A minibinder against a tectonin domain-containing protein

The starting design is a helical minibinder of 77 residues that rests its second and third helices on a tectonin domain-containing protein from Streptomycetaceae.

Target sequence, possibly one domain of the protein: MIMDGYSTSPPTTGQSRTFYSPVPGSLADIGAAADGTVWGVNASGKIYRYAGDQNDKNHWSEIPDNLSRIAAGSRTNVWGVNSGGNIYSFSGFDTRASSPWNQITGSLADIGAAADGTVWGVNAAGNIYCYTGDRQD

Starting binder: LIEETKKAIKGRSPSEQIAILYEVLDKLENEIFPLLLELKGLPKDSKKAKSIRRTIDRKAAPHRELMAMLEKAKAAQ

This is the structural model for those sequences.
Amino acid sequence: MIMDGYSTSPPTTGQSRTFYSPVPGSLADIGAAADGTVWGVNASGKIYRYAGDQNDKNHWSEIPDNLSRIAAGSRTNVWGVNSGGNIYSFSGFDTRASSPWNQITGSLADIGAAADGTVWGVNAAGNIYCYTGDRQD
Amino acid sequence: LIEETKKAIKGRSPSEQIAILYEVLDKLENEIFPLLLELKGLPKDSKKAKSIRRTIDRKAAPHRELMAMLEKAKAAQ
């Protein structure tokens, strides 16, 4: 009786079967936009924007504050929620502001953002919302 | 930085100008955000916190001007 315990080695010359290139880091959520913008959050809630140079040890640039989910529609349309469900829109660097994030009224569990500035969200109960303005009173 | 950026975008299409301006803004912001993170870990009135804030302020002026150039290029698109 012949045990069929050997296996054919995969072709070593055919490494083209790999469709992804690894990038350093470890993230729990990630968003990628058509303009090449990539943002992520790790399991500790730290926020990162991809810095773009694979030959540089600084592949990711840490952004202040903490989030649990991130959405990137474009370089200028980036949103997230923290573990408490608080909603933030990235406003960028401004010396007059205490944070590069602007808090938006409401509570969401996840967000989607598009390049045209549209933003959609779902809350913990599964209710669906579309953002209709930059600020609500 | 500003004069060099103006020279680099002169005569280019709006879409090319926008791409160049994003690259320059990203590099400048990659210098600023680590400073903001370090600042949050320091006593507000410490000597080091004051020094970091002065460095941030020096970078903030060109950042504002680059953003204005970006908005102009977007409007021309």

On helix 2, the binder's Asp26 and Glu29 form salt bridges with the target's Arg75, and Glu29 also reaches Arg49. Farther along, the binder's Ile32, Phe33, Leu36 and Leu37 cover a largely nonpolar target patch around Ile63, Pro64, Phe90 and Phe93. Helix 3 lies against the target's Phe93 and Thr95.

All structures and outcomes here are computed predictions, untested by experiment. Each trial modifies the incumbent, the best design so far. Substituted residues are always the binder's, and the partners they touch are the target's.

Trial 1 makes Ala60Lys on helix 3, where alanine sits against Phe93 and Thr95. The variant ranks worse. Lysine hydrogen-bonds to the Thr95 backbone but leaves Phe93, suggesting that a long, charged side chain suits this spot poorly.

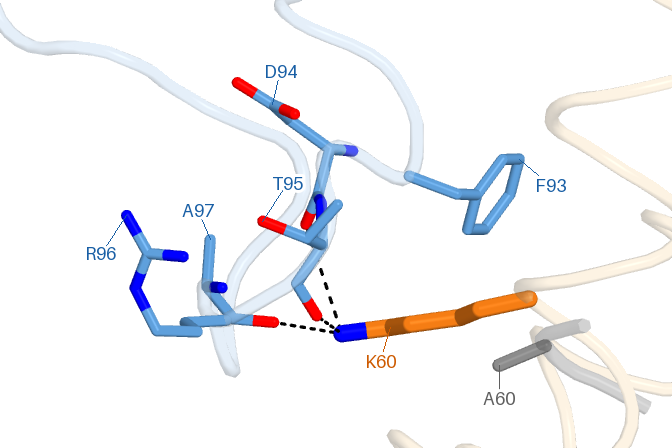
Ala60Lys near the target's Phe93 and Thr95, with the old side chain gray, the new one orange and target residues blue. Here and below, any dashes link polar atoms that lie close in one sampled model; the description keeps to bonds found in a majority of the models.

Trial 2 combines Tyr22Gln and Phe33Asn on helix 2. The tyrosine leans on Arg75, and the phenylalanine touches Ile63, Pro64, Phe90, Phe93 and Pro100. The pair is predicted to be harmful. The binder shifts, Gln22 only grazes Asp35 and Arg75, and Asn33 keeps just Ile63. Lost nonpolar packing is a likely cause, though neither change is tested alone.

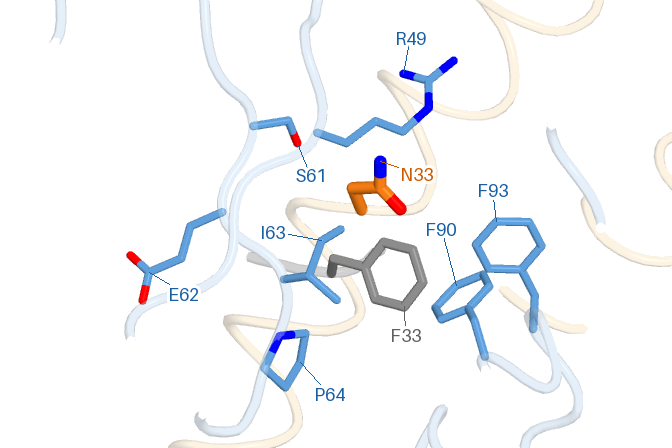
Phe33Asn with the target's Ile63, Pro64, Phe90 and Phe93.

Trial 3 tries Leu36Phe, replacing a leucine that contacts Pro64 and Phe93. It ranks worse. The ring keeps both partners, while the binder's Ala60 loses Phe93 and its Asp57 gains a hydrogen bond to Thr95. Extra bulk may disturb the fit, but the contacts give no clear explanation.

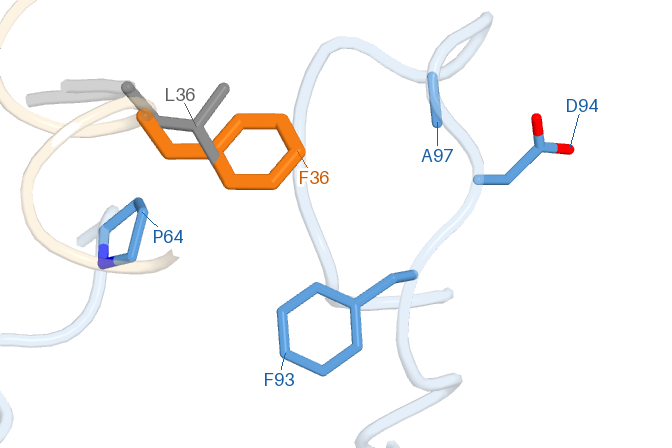
Leu36Phe beside the target's Pro64 and Phe93.

Trial 4 brings together Phe33Leu in the nonpolar patch, Leu37Phe over Glu62 and Pro64, and Ala60Gly beside Phe93 and Thr95. The set is predicted to be harmless, with no real gain, so the incumbent stays. Leu33 retains only Ile63 and Phe93, Phe37 adds Ile63, and Gly60 scarcely reaches Thr95. Gains and losses may cancel.

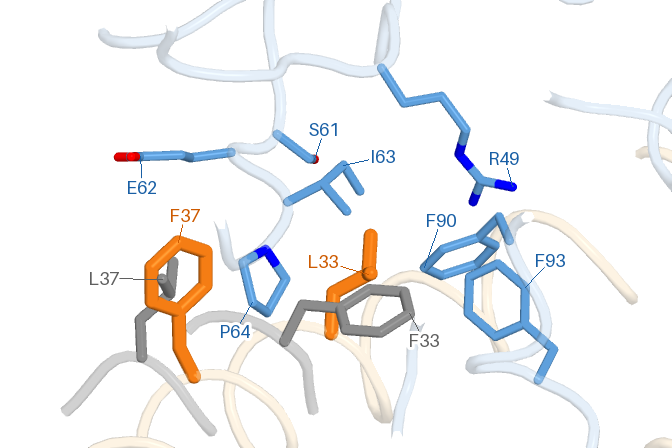
Phe33Leu and Leu37Phe around the target's Glu62, Ile63, Pro64 and Phe93.

Trial 5 pairs Glu29Met with Leu37Ala. The glutamate bridges Arg49 and Arg75, and the leucine covers Glu62 and Pro64. This design ranks far worse and cannot be placed reliably on the target. Removing a charge partner and a nonpolar contact together plausibly weakens two separate parts of the modelled interface.

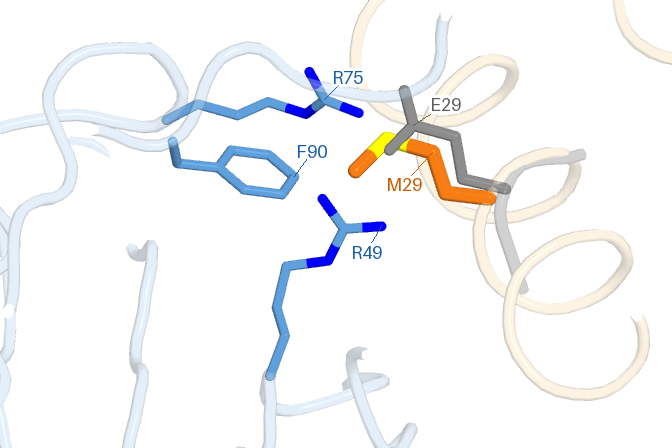
Glu29Met, overlaid on the incumbent's pose, with the target's Arg49 and Arg75.

Trial 6 makes Leu36Gly and Leu37Met. Both leucines touch Pro64, with Leu36 also meeting Phe93 and Leu37 meeting Glu62. The prediction is strongly harmful, and no dependable binding arrangement emerges. Glycine is the likelier culprit, since it removes a side chain and tends to destabilize helices, but methionine may contribute.

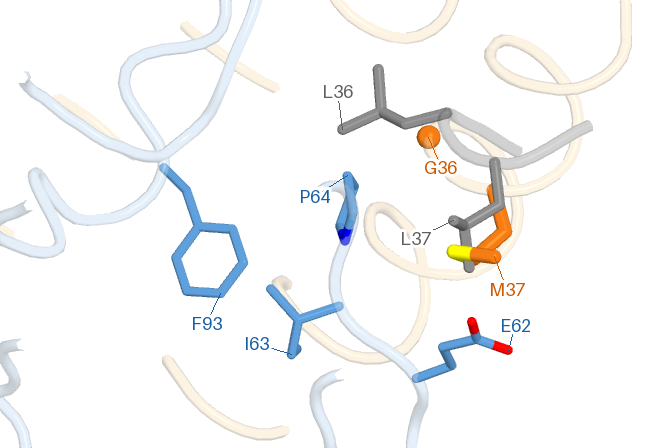
Leu36Gly and Leu37Met near the target's Glu62, Pro64 and Phe93.

Trial 7 makes Tyr22Asp, replacing the ring that lies against Arg75. The design ranks better and becomes the incumbent. Asp22 forms a salt bridge with Arg75, so charge pairing appears to serve better here than ring contact. Elsewhere, the binder's Asn30 reaches Gln54, its Asp57 hydrogen-bonds to Thr95, and its Met67 meets Thr76.

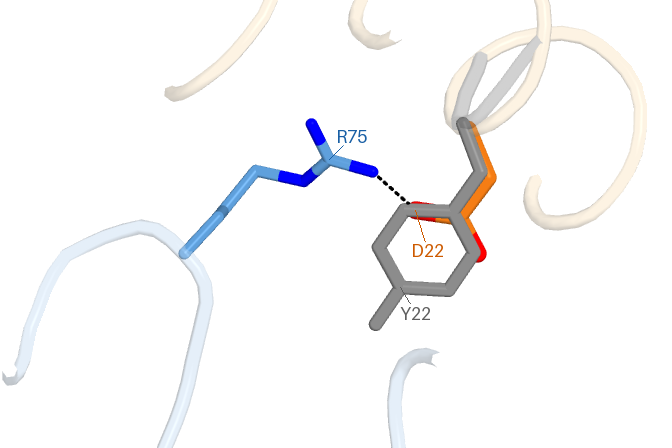
Tyr22Asp and the target's Arg75, with the old binder overlaid on the new pose.

Trial 8 applies Arg53Lys and Asp57Ser to helix 3, where the arginine rests on Thr95 and the aspartate hydrogen-bonds to it. Together they are predicted to be harmful. Both replacements only brush Thr95, and the binder's Leu39 loses it too. The shorter side chains probably lack the reach to hold this loop.

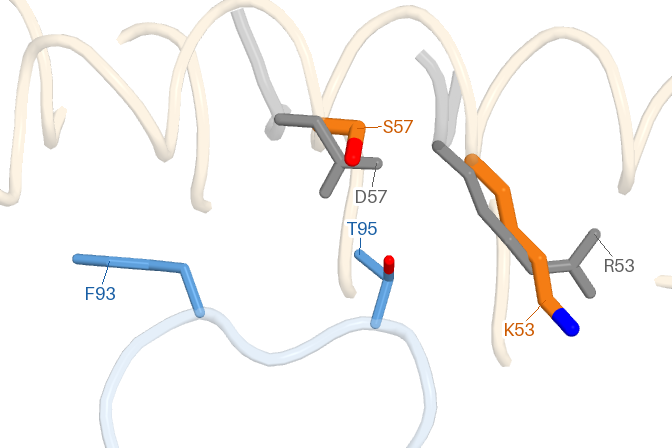
Arg53Lys and Asp57Ser near the target's Phe93 and Thr95.

Trial 9 tests Asn30Asp on helix 2. In the incumbent, the asparagine hydrogen-bonds to Arg49, Gln54 and the Ala51 backbone. The variant ranks far worse, with no trustworthy placement. Aspartate has nearly the same shape but adds a charge and cannot ordinarily donate a hydrogen bond, so the amide's donor group probably matters.

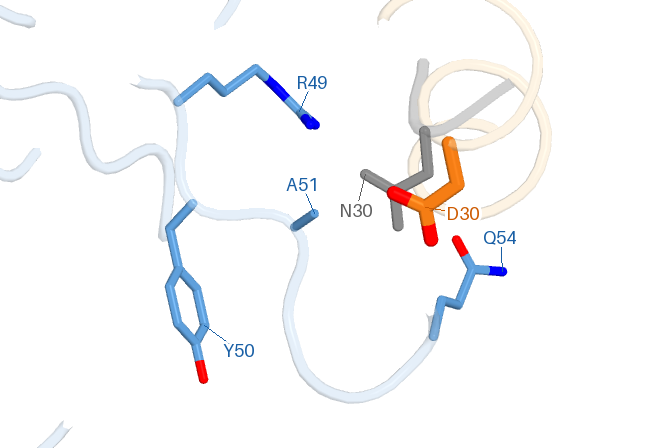
Asn30Asp, overlaid on the incumbent's pose, with the target's Arg49, Ala51 and Gln54.

Trial 10 makes Ala60Asp, changing an alanine that touches Phe93. It is predicted to be very harmful, and the binder's position becomes uncertain. A carboxylate against an aromatic ring would give up water without gaining a partner. Along with the lysine result, this suggests that neither charge suits the position.

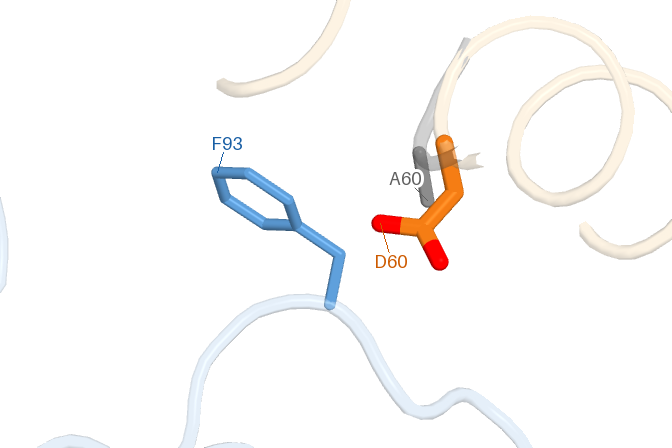
Ala60Asp, overlaid on the incumbent's pose, beside the target's Phe93.

Trial 11 combines Leu25Glu, Ile32Met and Pro34Asn on helix 2. The old residues respectively lie on Arg75, contact Phe93 and skim Ser61. The trio ranks far worse and yields no reliable complex. Glutamate might seem a natural partner for Arg75, but it could crowd the binder's other acids; the cause remains unresolved.

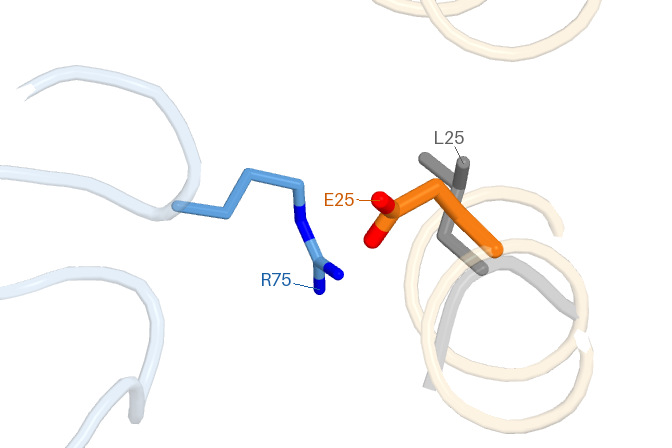
Leu25Glu, overlaid on the incumbent's pose, with the target's Arg75.

Trial 12 introduces Asp26Trp, Lys27Tyr and Asn30Trp. Asp26 pairs with Arg75, Lys27 has no lasting partner, and Asn30 bonds to Arg49, Ala51 and Gln54. The combination is predicted to be strongly harmful. Trp26 settles on Tyr50 and Ala51, while the other rings make only glancing contact. Their bulk apparently fails to replace the lost polar bonds.

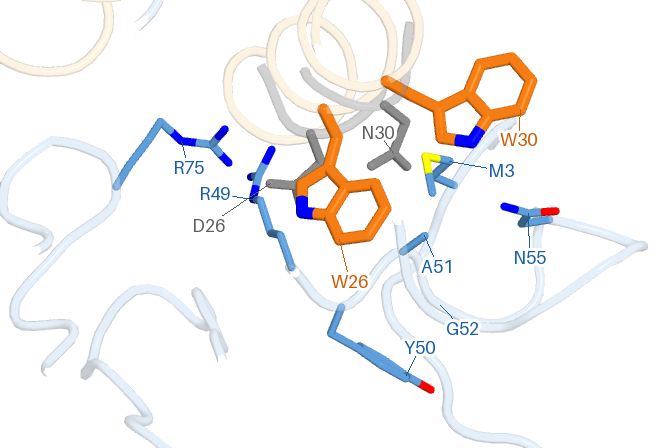
Asp26Trp and Asn30Trp near the target's Arg49, Tyr50, Ala51 and Arg75.

Trial 13 makes Ile32Met and Phe33Tyr. Ile32 touches Phe93, and Phe33 now sits among Trp39, Arg49, Ile63, Phe90 and Phe93. The pair ranks better, and both enter the incumbent. Each keeps its predecessor's partners, while the binder's Leu39, Ala60 and His63 lose contacts, so the gain has no evident explanation. Met32 alone now looks an unlikely cause of the trial 11 result.

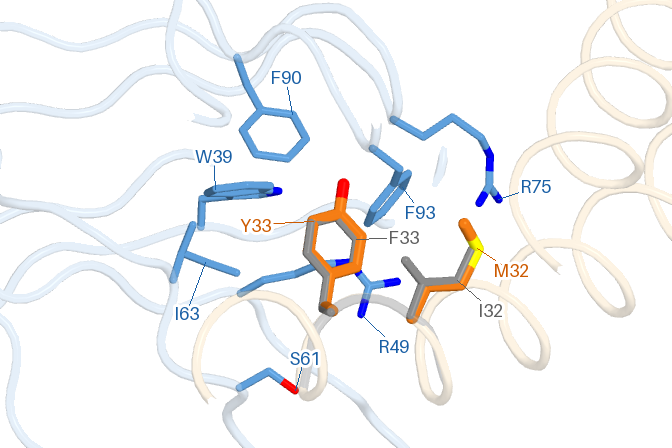
Ile32Met and Phe33Tyr with the target's Trp39, Arg49, Ile63, Phe90 and Phe93.

Trial 14 makes Asp22Lys and Glu29Arg. Both acids form salt bridges with Arg75, and Glu29 also pairs with Arg49. The result ranks far worse, leaving the binding arrangement undetermined. Positive charges would now face the target's arginines, probably turning attraction into repulsion.

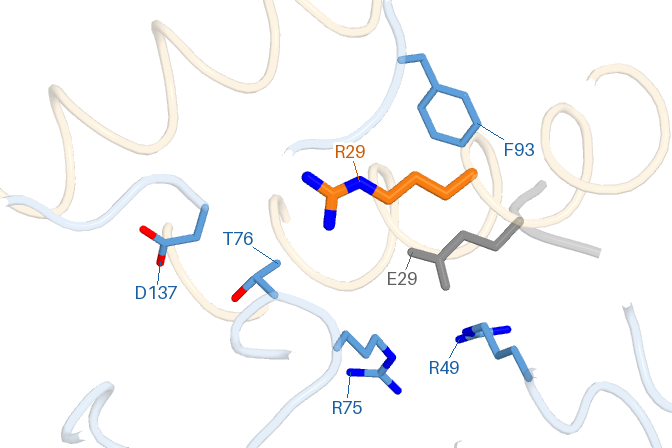
Glu29Arg near the target's Arg49 and Arg75.

Trial 15 combines Tyr33Asp in the nonpolar patch, Leu37Pro beside Glu62, and Ile56Arg, whose isoleucine touches Phe93 and Thr95. These are predicted to be harmful. The binder docks differently: Asp33 hydrogen-bonds to Thr95 and Ser98, Pro37 has no steady partner, and Arg56 bonds to the Ser91 backbone while approaching the like-charged Arg135. Losing the ring and putting proline in a helix could both undermine the earlier fit.

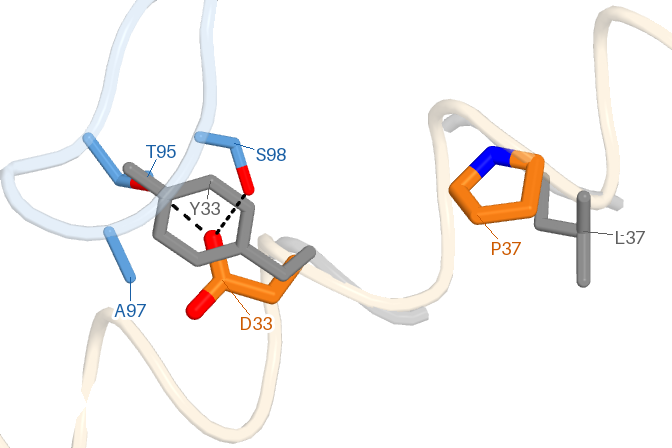
Tyr33Asp and Leu37Pro with the target's Thr95, Ala97 and Ser98, the old binder overlaid on the new pose.

Trial 16 makes Asp26Ser, Tyr33Phe and Leu37Tyr. Asp26 pairs with Arg75, Tyr33 fills the nonpolar patch, and Leu37 touches Glu62. The set is predicted to be helpful and is carried forward. Ser26 hydrogen-bonds to Arg75 and, through its backbone, to Arg49, while Phe33 keeps the tyrosine's partners. Tyr37 hydrogen-bonds to Glu62 and extends over Ile63 and Pro64. Its hydroxyl and ring plausibly suit this partly polar edge, though the credit cannot be divided.

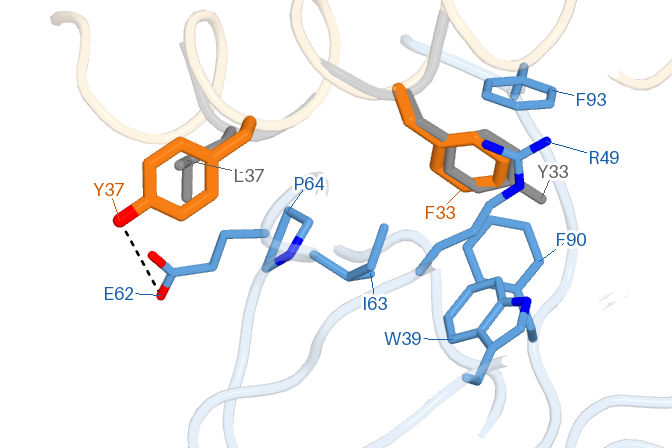
Tyr33Phe and Leu37Tyr with the target's Trp39, Glu62, Ile63, Pro64 and Phe93.

Trial 17 tries Leu25Phe against Arg75, Phe33Tyr in the nonpolar patch, and Ile56Met against Phe93 and Thr95. The variant ranks far worse. All three keep their partners, although the binder's Asp22 loses its backbone hydrogen bond to Arg75 and its Lys74 nears that same positive charge. These shifts hardly explain so large a drop, and Tyr33 was compatible with an earlier gain.

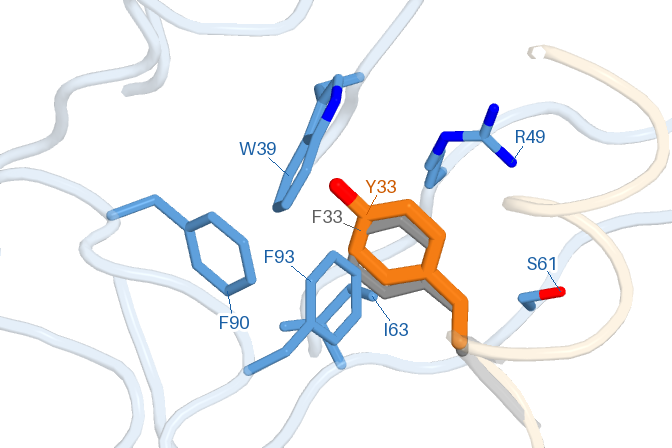
Phe33Tyr among the target's Trp39, Arg49, Ile63, Phe90 and Phe93.

Trial 18 combines Asp22Trp, Ser26Arg and Met67Phe. All three old residues contact Arg75; Asp22 also lies near Asp35, Ser26 bonds to Arg49, and Met67 touches Thr76. The prediction is strongly harmful. Trp22 merely grazes Asp35, Arg26 turns to the Ala51 backbone and the target's Asp53, and Phe67 keeps its partners. The new salt bridge apparently cannot compensate for the bonds lost at Arg75.

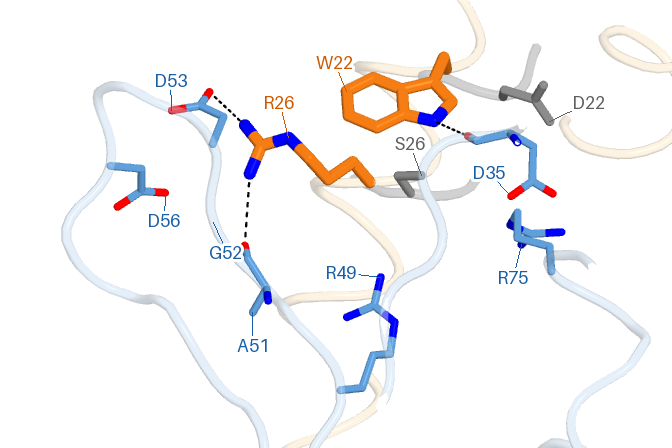
Asp22Trp and Ser26Arg near the target's Asp35, Ala51, Asp53 and Arg75.

The best design comes from trial 16. It carries Tyr22Asp, Asp26Ser, Ile32Met and Leu37Tyr, ranks far better than the start, and has a confidently predicted interface.

Final binder: LIEETKKAIKGRSPSEQIAILDEVLSKLENEMFPLLYELKGLPKDSKKAKSIRRTIDRKAAPHRELMAMLEKAKAAQ

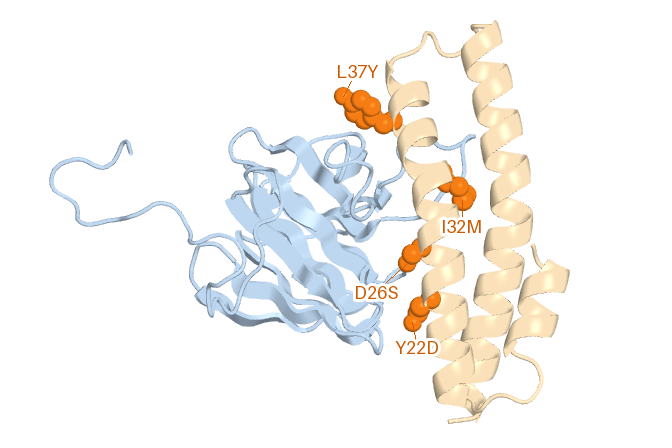
The final complex, with the target pale blue, the binder pale orange and side chains that differ from the start as orange spheres.

For this target, the predictions favor a helix 2 that joins a polar site to a nonpolar one. The target's Arg49 and Arg75 call for acids at binder positions 22 and 29, supported by a small polar residue at 26 and the amide of Asn30. The patch around the target's Ile63, Pro64, Phe90 and Phe93 suits an aromatic ring at 33, flanked by Met32 and Leu36, with Tyr37 reaching the target's Glu62. On helix 3, the binder's Arg53, Ile56 and Asp57 hold the target's Thr95, and position 60 is best left small and uncharged.

The predictions argue against charge at 60, aspartate at 30, and glycine or phenylalanine at 36. They also disfavor positive or bulky replacements at 22, 26 and 29, and small polar residues at 33, although that evidence comes from combined substitutions and is less certain for any single position.